Designing a minibinder against a Lokiarchaeota PIN domain protein

The target is a PIN domain protein from Candidatus Lokiarchaeota, or possibly one domain of it: MNYKYVLDSFAWVEYAIGSNMGEFVEFLLNNADCFTPTIVIAELSDKFHRENQLKDWMLLYKFIKNATQTIPLSDNLAFQSGQQKTKLRENQHTGEKKIGLADAIIYQTSLNQEAKLVSGDDHFRNIKNVLYLKNMAKIKQEMKKIKEFKLRNNH

The starting binder is an 89-residue helical miniprotein: MASFERRMDRLYDLAEDLLEVVRDQGVSSDFIEDGADLLSDFLGEFRIYRRRRRAASSSSASSSDEFQYQLMLRLIRVLIYRLIRMMAR

Predicted complex (target, then binder):
């Protein structure tokens, strides 16, 4: 059994550009079970089309489908997401940009998959089920956990 | 530069050797077949970019070309690793 992670648009962009945070995403792709909500695919599709990078998107899209399990917006997930958005907004500080429905769908996906959400979006920096990419101490701790797990299981 | 190019050439050769092994042993599952097909597609694209970079050595590659080249390298090395893991099971 491997650790499980949901990758959002922030995580995928960091991987695609090869940043330091993207190197951690690559580590997860190599060492854990990764999931991609289809709404994240829609966000990435929009971003790459707006930036006139369609060839890069076609390569990345094929890779996402091979390297992760894609999770569709099911009826049950859609039903759960409104309440999840309300919960997430109740914990926001005054003046913060309001968490949108897409973020709520992505977060609820991570709960339903029993996976941590991997993101660098500031909306998520203080949420328990989120592995926040900008917190380097947490990232290093997570890498150590995964490496130790794989050593104990001869993988 | 030369070290980077040598590592890229070795990665390409390893990936081609891996695909040859997959083809010689036959496909044992749809996951291995899909992974090998995708790796083959990416190697084809990578070979095209490698040829263009060598042909255009007197002029710098555009930032768009370099981005795509580096993206393809990142994707290829993960695909190689994943395919090896699937075959070893």
């Amino acid at each position: 059994m491997n650790y499980k992670y949901v990758l959002d648009s922030f995580a995928w962009v960091e991987y695609a550009i090869g940043s330091n945070m993207g190197e951690f995403v690559e580590f997860l792709l190599n060492n854990a079970d990764c999931f991609t909500p289809t709404i994240v695919i829609a966000e990435l599709s929009d971003k790459f089309h707006r930036e006139n990078q369609l060839k890069d998107w076609m390569l990345l899209y094929k890779f996402i489908k091979n390297a992760t399990q894609t999770i569709p917006l099911s009826d049950n997930l859609a039903f759960q997401s409104g309440q999840q958005k309300t919960k997430l907004r109740e914990n926001q500080h005054t003046g913060e940009k309001k968490i949108g429905l897409a973020d709520a769908i992505i977060y609820q996906t991570s709960l339903n998959q029993e996976a941590k959400l991997v993101s660098g979006d500031d909306h998520f920096r203080n949420i328990k089920n989120v592995l926040y990419l900008k917190n380097m101490a947490k990232i290093k701790q997570e890498m150590k956990k995964i490496k130790e797990f794989k050593l104990r299981n001869n993988h | 530069m030369a070290s980077f190019e040598r590592r890229m050439d070795r990665l390409y050769d390893l990936a081609e050797d891996l695909l040859e092994v997959v083809r010689d042993q036959g496909v044992s599952s749809d996951f291995i077949e899909d992974g090998a097909d995708l790796l083959s597609d990416f190697l084809g694209e990578f070979r095209i970019y490698r040829r263009r970079r060598r042909a255009a050595s007197s002029s710098s590659a555009s930032s768009s070309d370099e981005f795509q080249y580096q993206l393809m390298l990142r994707l290829i090395r993960v695909l190689i690793y994943r395919l090896i893991r699937m075959m070893a099971r």

The site is mostly helical. Target Tyr15, Ala16, Ile17, Leu59 and Phe63 offer nonpolar surface, accompanied by polar Glu26, Asn30, Lys55, Asp56 and Asn66. The binder meets them with helices 2 and 3.

All structures and binding outcomes here are computed, not measured. Each step changes the reference, meaning the best design so far. Residues belong to the binder unless identified as the target's.

Q: Is Val78Ala, in helix 3, deleterious to binding of the target?

A: Yes, it is predicted to be deleterious. Val78 rests against target Glu26 and Phe63, whereas alanine reaches only Phe63. Phe42 also loses target Phe63, and Arg74 loses some contact with target Tyr15. Although Arg82 gains a hydrogen bond, valine's bulk seems to help seat the surrounding interface.

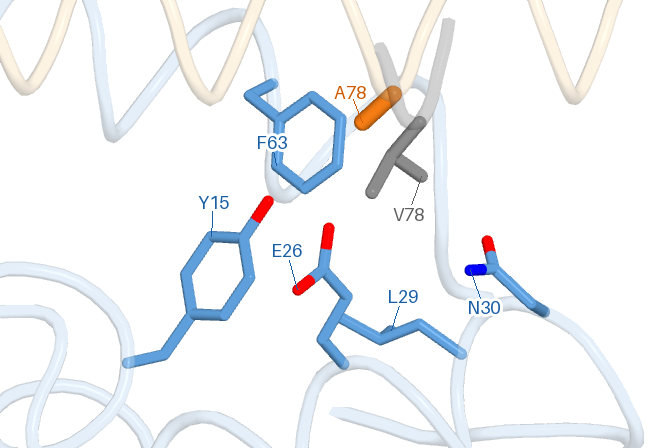
Val78Ala, with the old side chain gray, the new one orange, and target Tyr15, Glu26 and Phe63 among the residues in blue. In every panel, a dashed line is a polar contact in that particular model; the text goes by what most predictions agree on, which may be fewer bonds.

Q: Can Asp34His, Arg82Phe and Arg85Leu together be regarded as beneficial for engagement?

A: No, they are predicted to be highly detrimental. Asp34 only grazes target Asn66, but Arg82 and Arg85 hydrogen-bond to the target backbone at Asn66 and Asn30, respectively. Nonpolar side chains cannot do that, which may be why the variant has no reliable placement.

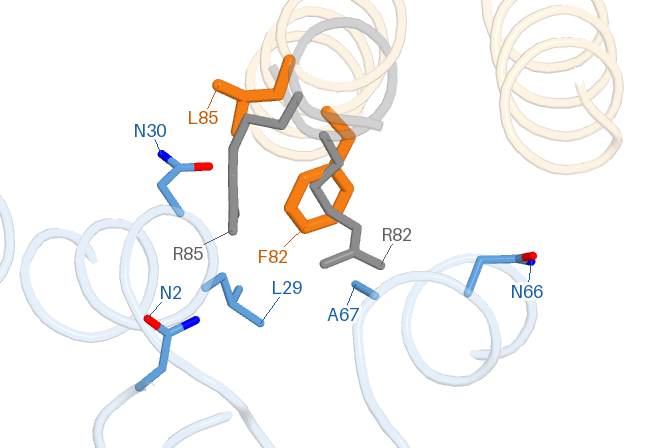
Arg82Phe and Arg85Leu near target Asn30, Asn66 and Ala67.

Q: Is binding enhanced by the Val78Gln variant?

A: No, predicted binding is greatly diminished. Glutamine still touches target Glu26 and Phe63 and adds a hydrogen bond to target Asn30, while Arg74 loses a backbone hydrogen bond to target Tyr15. Taken with alanine, this suggests that position 78 needs nonpolar bulk.

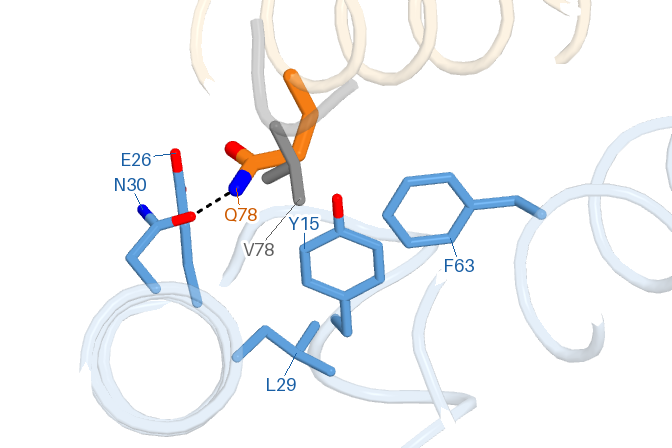
Val78Gln with target Glu26, Asn30 and Phe63.

Q: Consider Leu71Lys, in helix 3. Does it raise, lower, or preserve binding?

A: It sharply lowers predicted binding, leaving no dependable bound structure. Leu71 lies against target Ala16 and Asp56. Lysine might look like a partner for that aspartate, but burying its charge probably costs more than pairing would repay.

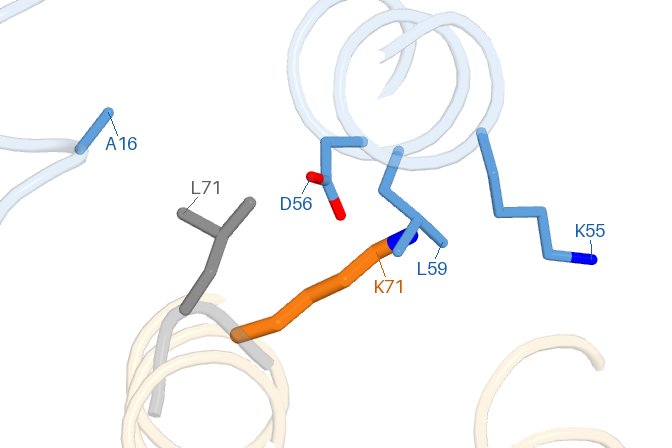
Leu71Lys laid onto the reference pose, near target Ala16, Lys55 and Asp56.

Q: What would you expect if Leu71Lys, Leu75Met and Arg82His were applied together?

A: Expect much weaker binding, again without a settled pose. The changes replace Leu75, which nestles among target Tyr15, Leu59 and Phe63, and the arginine bonded to target Asn66. Leu71Lys is damaging alone, so little can be learned about its companions.

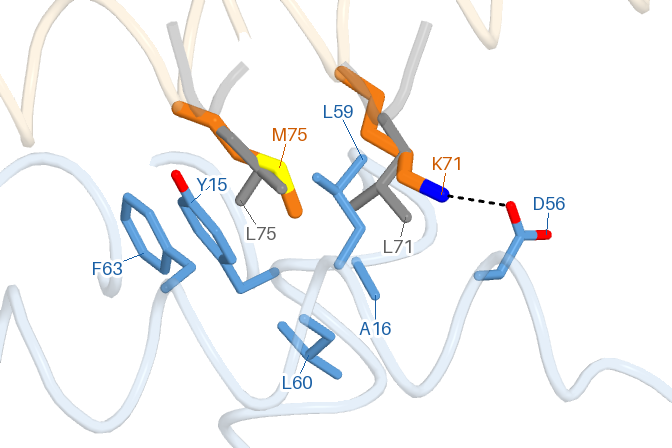
Leu75Met and Leu71Lys with target Tyr15, Asp56, Leu59 and Phe63.

Q: Is the combination of Phe42Leu, Phe67Asn and Arg82Ile deleterious?

A: Yes, severely so in the prediction, which cannot place the binder with confidence. Phe42 in helix 2 covers target Leu59 and Phe63, and Phe67 in helix 3 covers target Ala16, Ile17 and Asp56. Losing both rings and Arg82's hydrogen bond plausibly removes too much support.

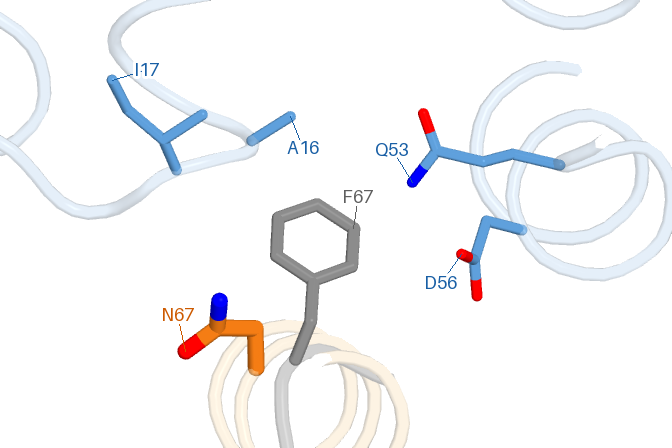
Phe67Asn laid onto the reference pose, beside target Ala16, Ile17 and Asp56.

Q: Can Phe42Asp, Val78Trp and Arg82Tyr be regarded as beneficial?

A: No, the computed effect is strongly detrimental, and no clear pose emerges. Aspartate brings charge toward target Leu59 and Phe63, tryptophan may overfill valine's space, and tyrosine may miss the backbone of target Asn66. Any of these could contribute.

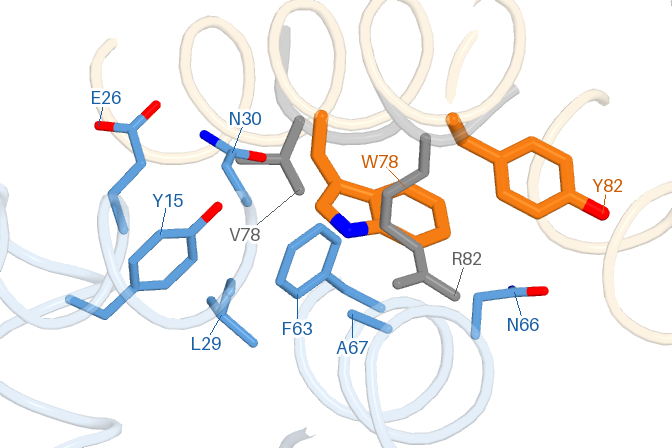
Val78Trp and Arg82Tyr with target Glu26, Phe63, Asn66 and Ala67.

Q: Is binding enhanced by Glu45Asn, Tyr49Phe and Ser64Pro?

A: No, predicted binding is essentially unaltered, and the changes are not kept. Position 45 trades a salt bridge with target Lys55 for a light touch on target Leu59. Position 49 loses its faint contact with that lysine, and position 64 has no lasting contact either way. A new salt bridge from Asp41 to target Lys62 may compensate.

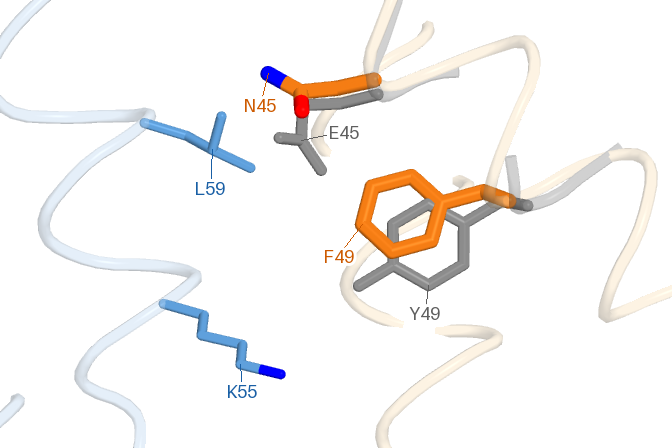
Glu45Asn and Tyr49Phe beside target Lys55 and Leu59.

Q: Consider Gln68Tyr, Tyr81His and Arg82Gln. Do they raise, lower, or preserve binding?

A: They greatly lower modelled binding and leave the pose uncertain. In the reference, still the starting design, Gln68 hydrogen-bonds to target Asp56, Tyr81 leans on target Asn30, and Arg82 meets target Asn66 and Ala67. Contacts far apart along helix 3 change at once, so blame cannot be assigned.

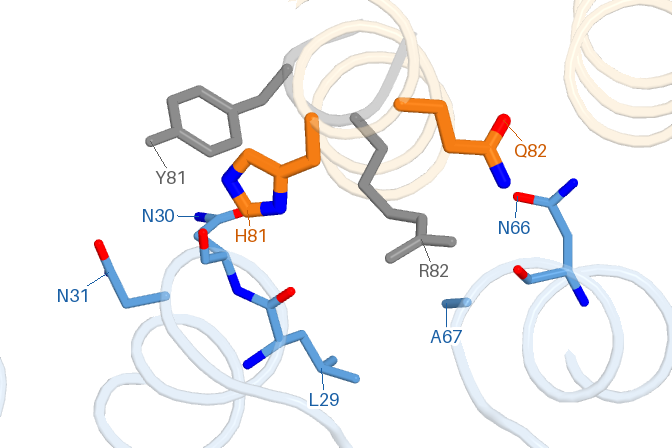
Tyr81His and Arg82Gln laid onto the reference pose, near target Asn30, Asn66 and Ala67.

Q: What would you expect if Met8Ala were applied to helix 1?

A: Expect stronger binding, probably; this variant becomes the reference. Neither side chain makes sustained contact with the target, so contacts do not explain the gain. Alanine favors helices, and an indirect effect on the binder's fold is possible.

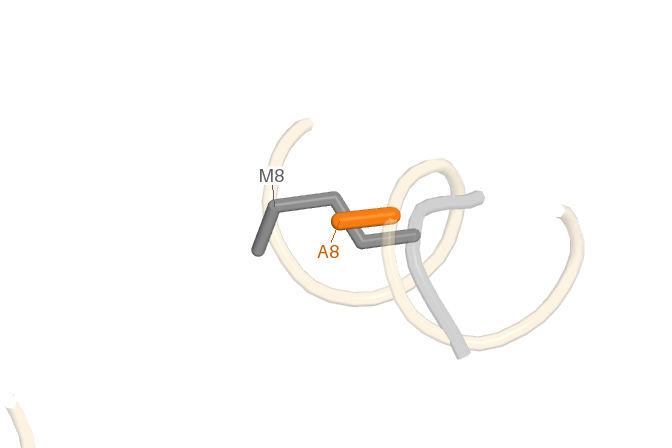
Met8Ala, with no target residue near enough to be drawn.

Q: Is Gln68Tyr, as the only change to this reference, deleterious?

A: Yes, it is predicted to be very deleterious. Gln68 sits against target Asp56, and with tyrosine there is no trustworthy pose. The larger ring may be hard to accommodate in this particular sequence.

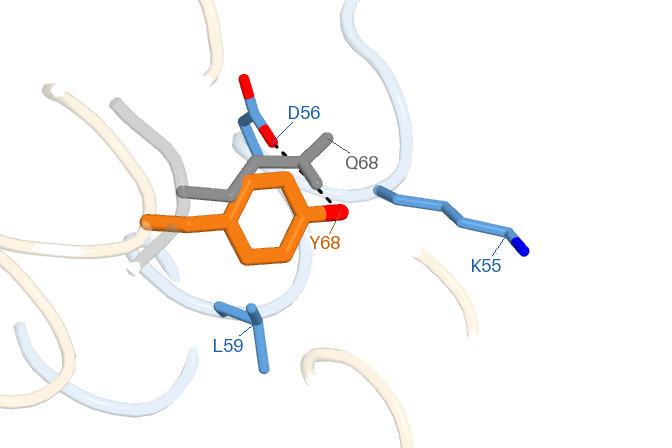
Gln68Tyr beside target Lys55, Asp56 and Leu59.

Q: Can Glu45Tyr, Leu75Val and Tyr81Glu be regarded as beneficial?

A: No, they are computed to be markedly detrimental. Tyr45 settles onto target Leu59 and Glu81 still touches target Asn30, but Val75 loses target Tyr15 and Leu59, keeping only Phe63. Phe42, Leu71 and Arg82 also lose contacts. Shortening position 75 is a likely cause, though it is not tested alone.

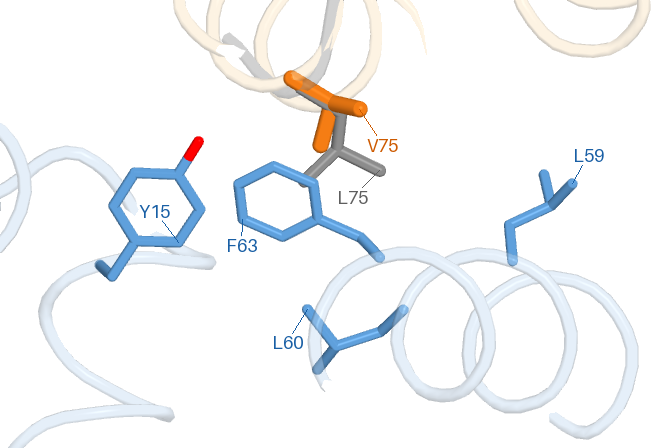
Leu75Val with target Tyr15, Leu59, Leu60 and Phe63.

Q: Is binding enhanced by Gly35Phe, Leu38Phe and Phe67Trp?

A: No, modelled binding is much diminished. Phe35 gains packing against target Asn66, but position 38 gives that up and retains only target Lys62. Trp67 keeps target Asp56 while losing target Ala16 and Ile17, and Phe42 leaves target Phe63. The larger side chains apparently fit less well.

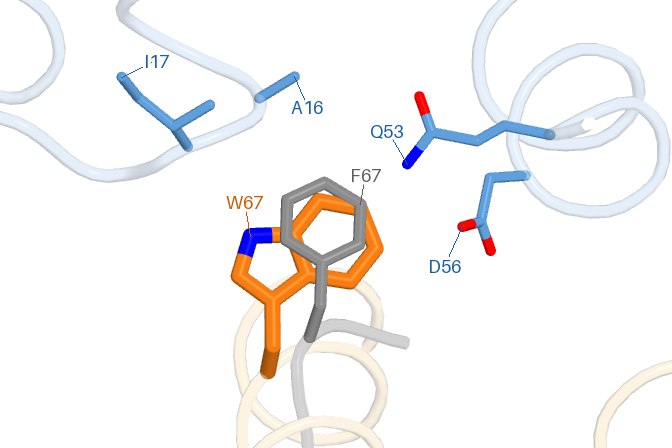
Phe67Trp near target Ala16, Ile17 and Asp56.

Q: Consider Asp34His, Leu71Gln and Tyr81Leu. Do they raise, lower, or preserve binding?

A: They lower predicted binding steeply, with no convincing placement. Asp34 merely brushes target Asn66, while Tyr81 rests on target Asn30. Glutamine makes the contact with target Ala16 and Asp56 more polar, echoing Leu71Lys, although the other changes may share responsibility.

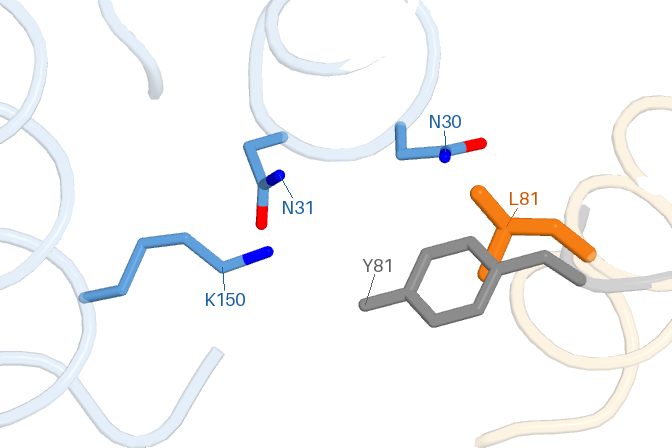
Tyr81Leu laid onto the reference pose, near target Asn30, Asn31 and Lys150.

Q: What would you expect from applying Ala2Pro, Gln68Tyr and Arg85Glu?

A: Expect stronger binding, probably; all three join Met8Ala in the reference. Tyr68 spreads over target Lys55, Asp56 and Leu59, where glutamine meets only the aspartate. Leu71 gains target Leu59 and Leu75 gains target Leu60. Replacing Arg85 removes a positive charge near target Lys150, though the hydrogen bonds from positions 85 and 82 to the target backbone at Asn30 and Asn66 are lost. Neither Glu85 nor Pro2, in a loop, steadily touches the target.

Gln68Tyr alone fares badly on the same reference, so the gain depends on one or both companions. Relief of repulsion may contribute, but Arg85Leu also removes that charge and fares poorly in a different combination.

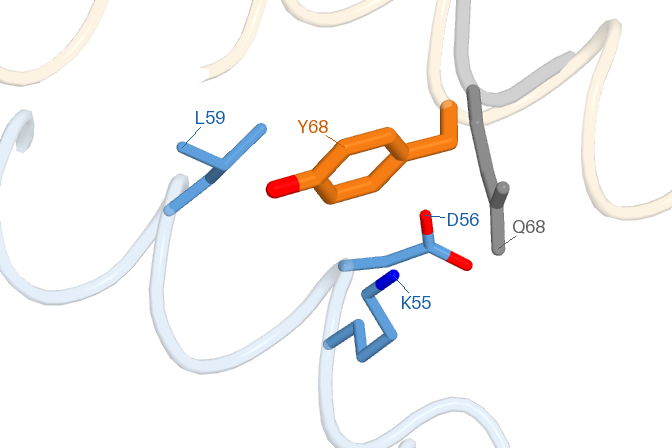
Gln68Tyr with target Lys55, Asp56 and Leu59.

Q: Is Leu71Ile deleterious to binding?

A: Yes, the predicted loss is large, and the pose becomes unreliable. Leu71 now fits against target Ala16, Asp56 and Leu59. Isoleucine is similarly nonpolar but branches nearer the backbone. Alongside lysine and glutamine, it suggests that shape matters here as well as hydrophobicity.

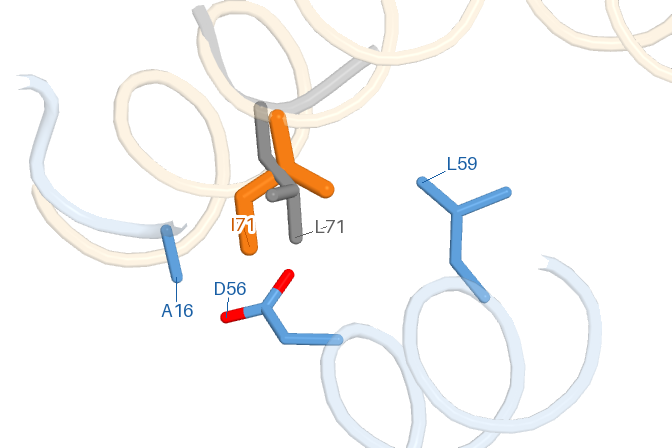
Leu71Ile beside target Ala16, Asp56 and Leu59.

The best design carries Ala2Pro, Met8Ala, Gln68Tyr and Arg85Glu, has a confidently modelled interface, and is predicted to bind far better than the start: MPSFERRADRLYDLAEDLLEVVRDQGVSSDFIEDGADLLSDFLGEFRIYRRRRRAASSSSASSSDEFYYQLMLRLIRVLIYRLIEMMAR

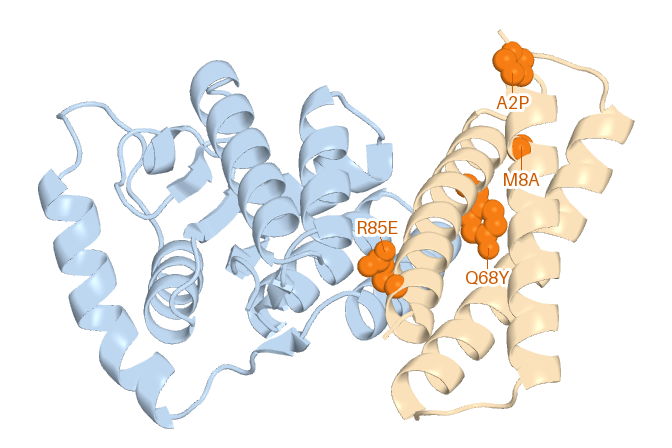
The final complex, with the target pale blue, the binder pale orange, and side chains that differ from the start as orange spheres.

The predictions favor a closely fitted nonpolar face on helix 3: Phe67 over target Ala16 and Ile17, Leu71 against target Ala16 and Leu59, Leu75 among target Tyr15, Leu59, Leu60 and Phe63, and compact Val78 beside target Phe63. Met72 and Leu79 extend this face, with Leu38 and Phe42 supporting from helix 2. Around it, the best design keeps Arg74 bonded to the target backbone, Arg77 paired with target Glu26, Tyr81 on target Asn30 and Arg82 on target Ala67, though none of these is tested alone.

They also favor alanine at position 8, and tyrosine at 68 when accompanied by Pro2 and Glu85, while positions 45, 49 and 64 appear tolerant. They argue against charge or altered branching at 71, a smaller or polar residue at 78, and combinations that shrink Leu75 or replace Phe42, Phe67 or Arg82.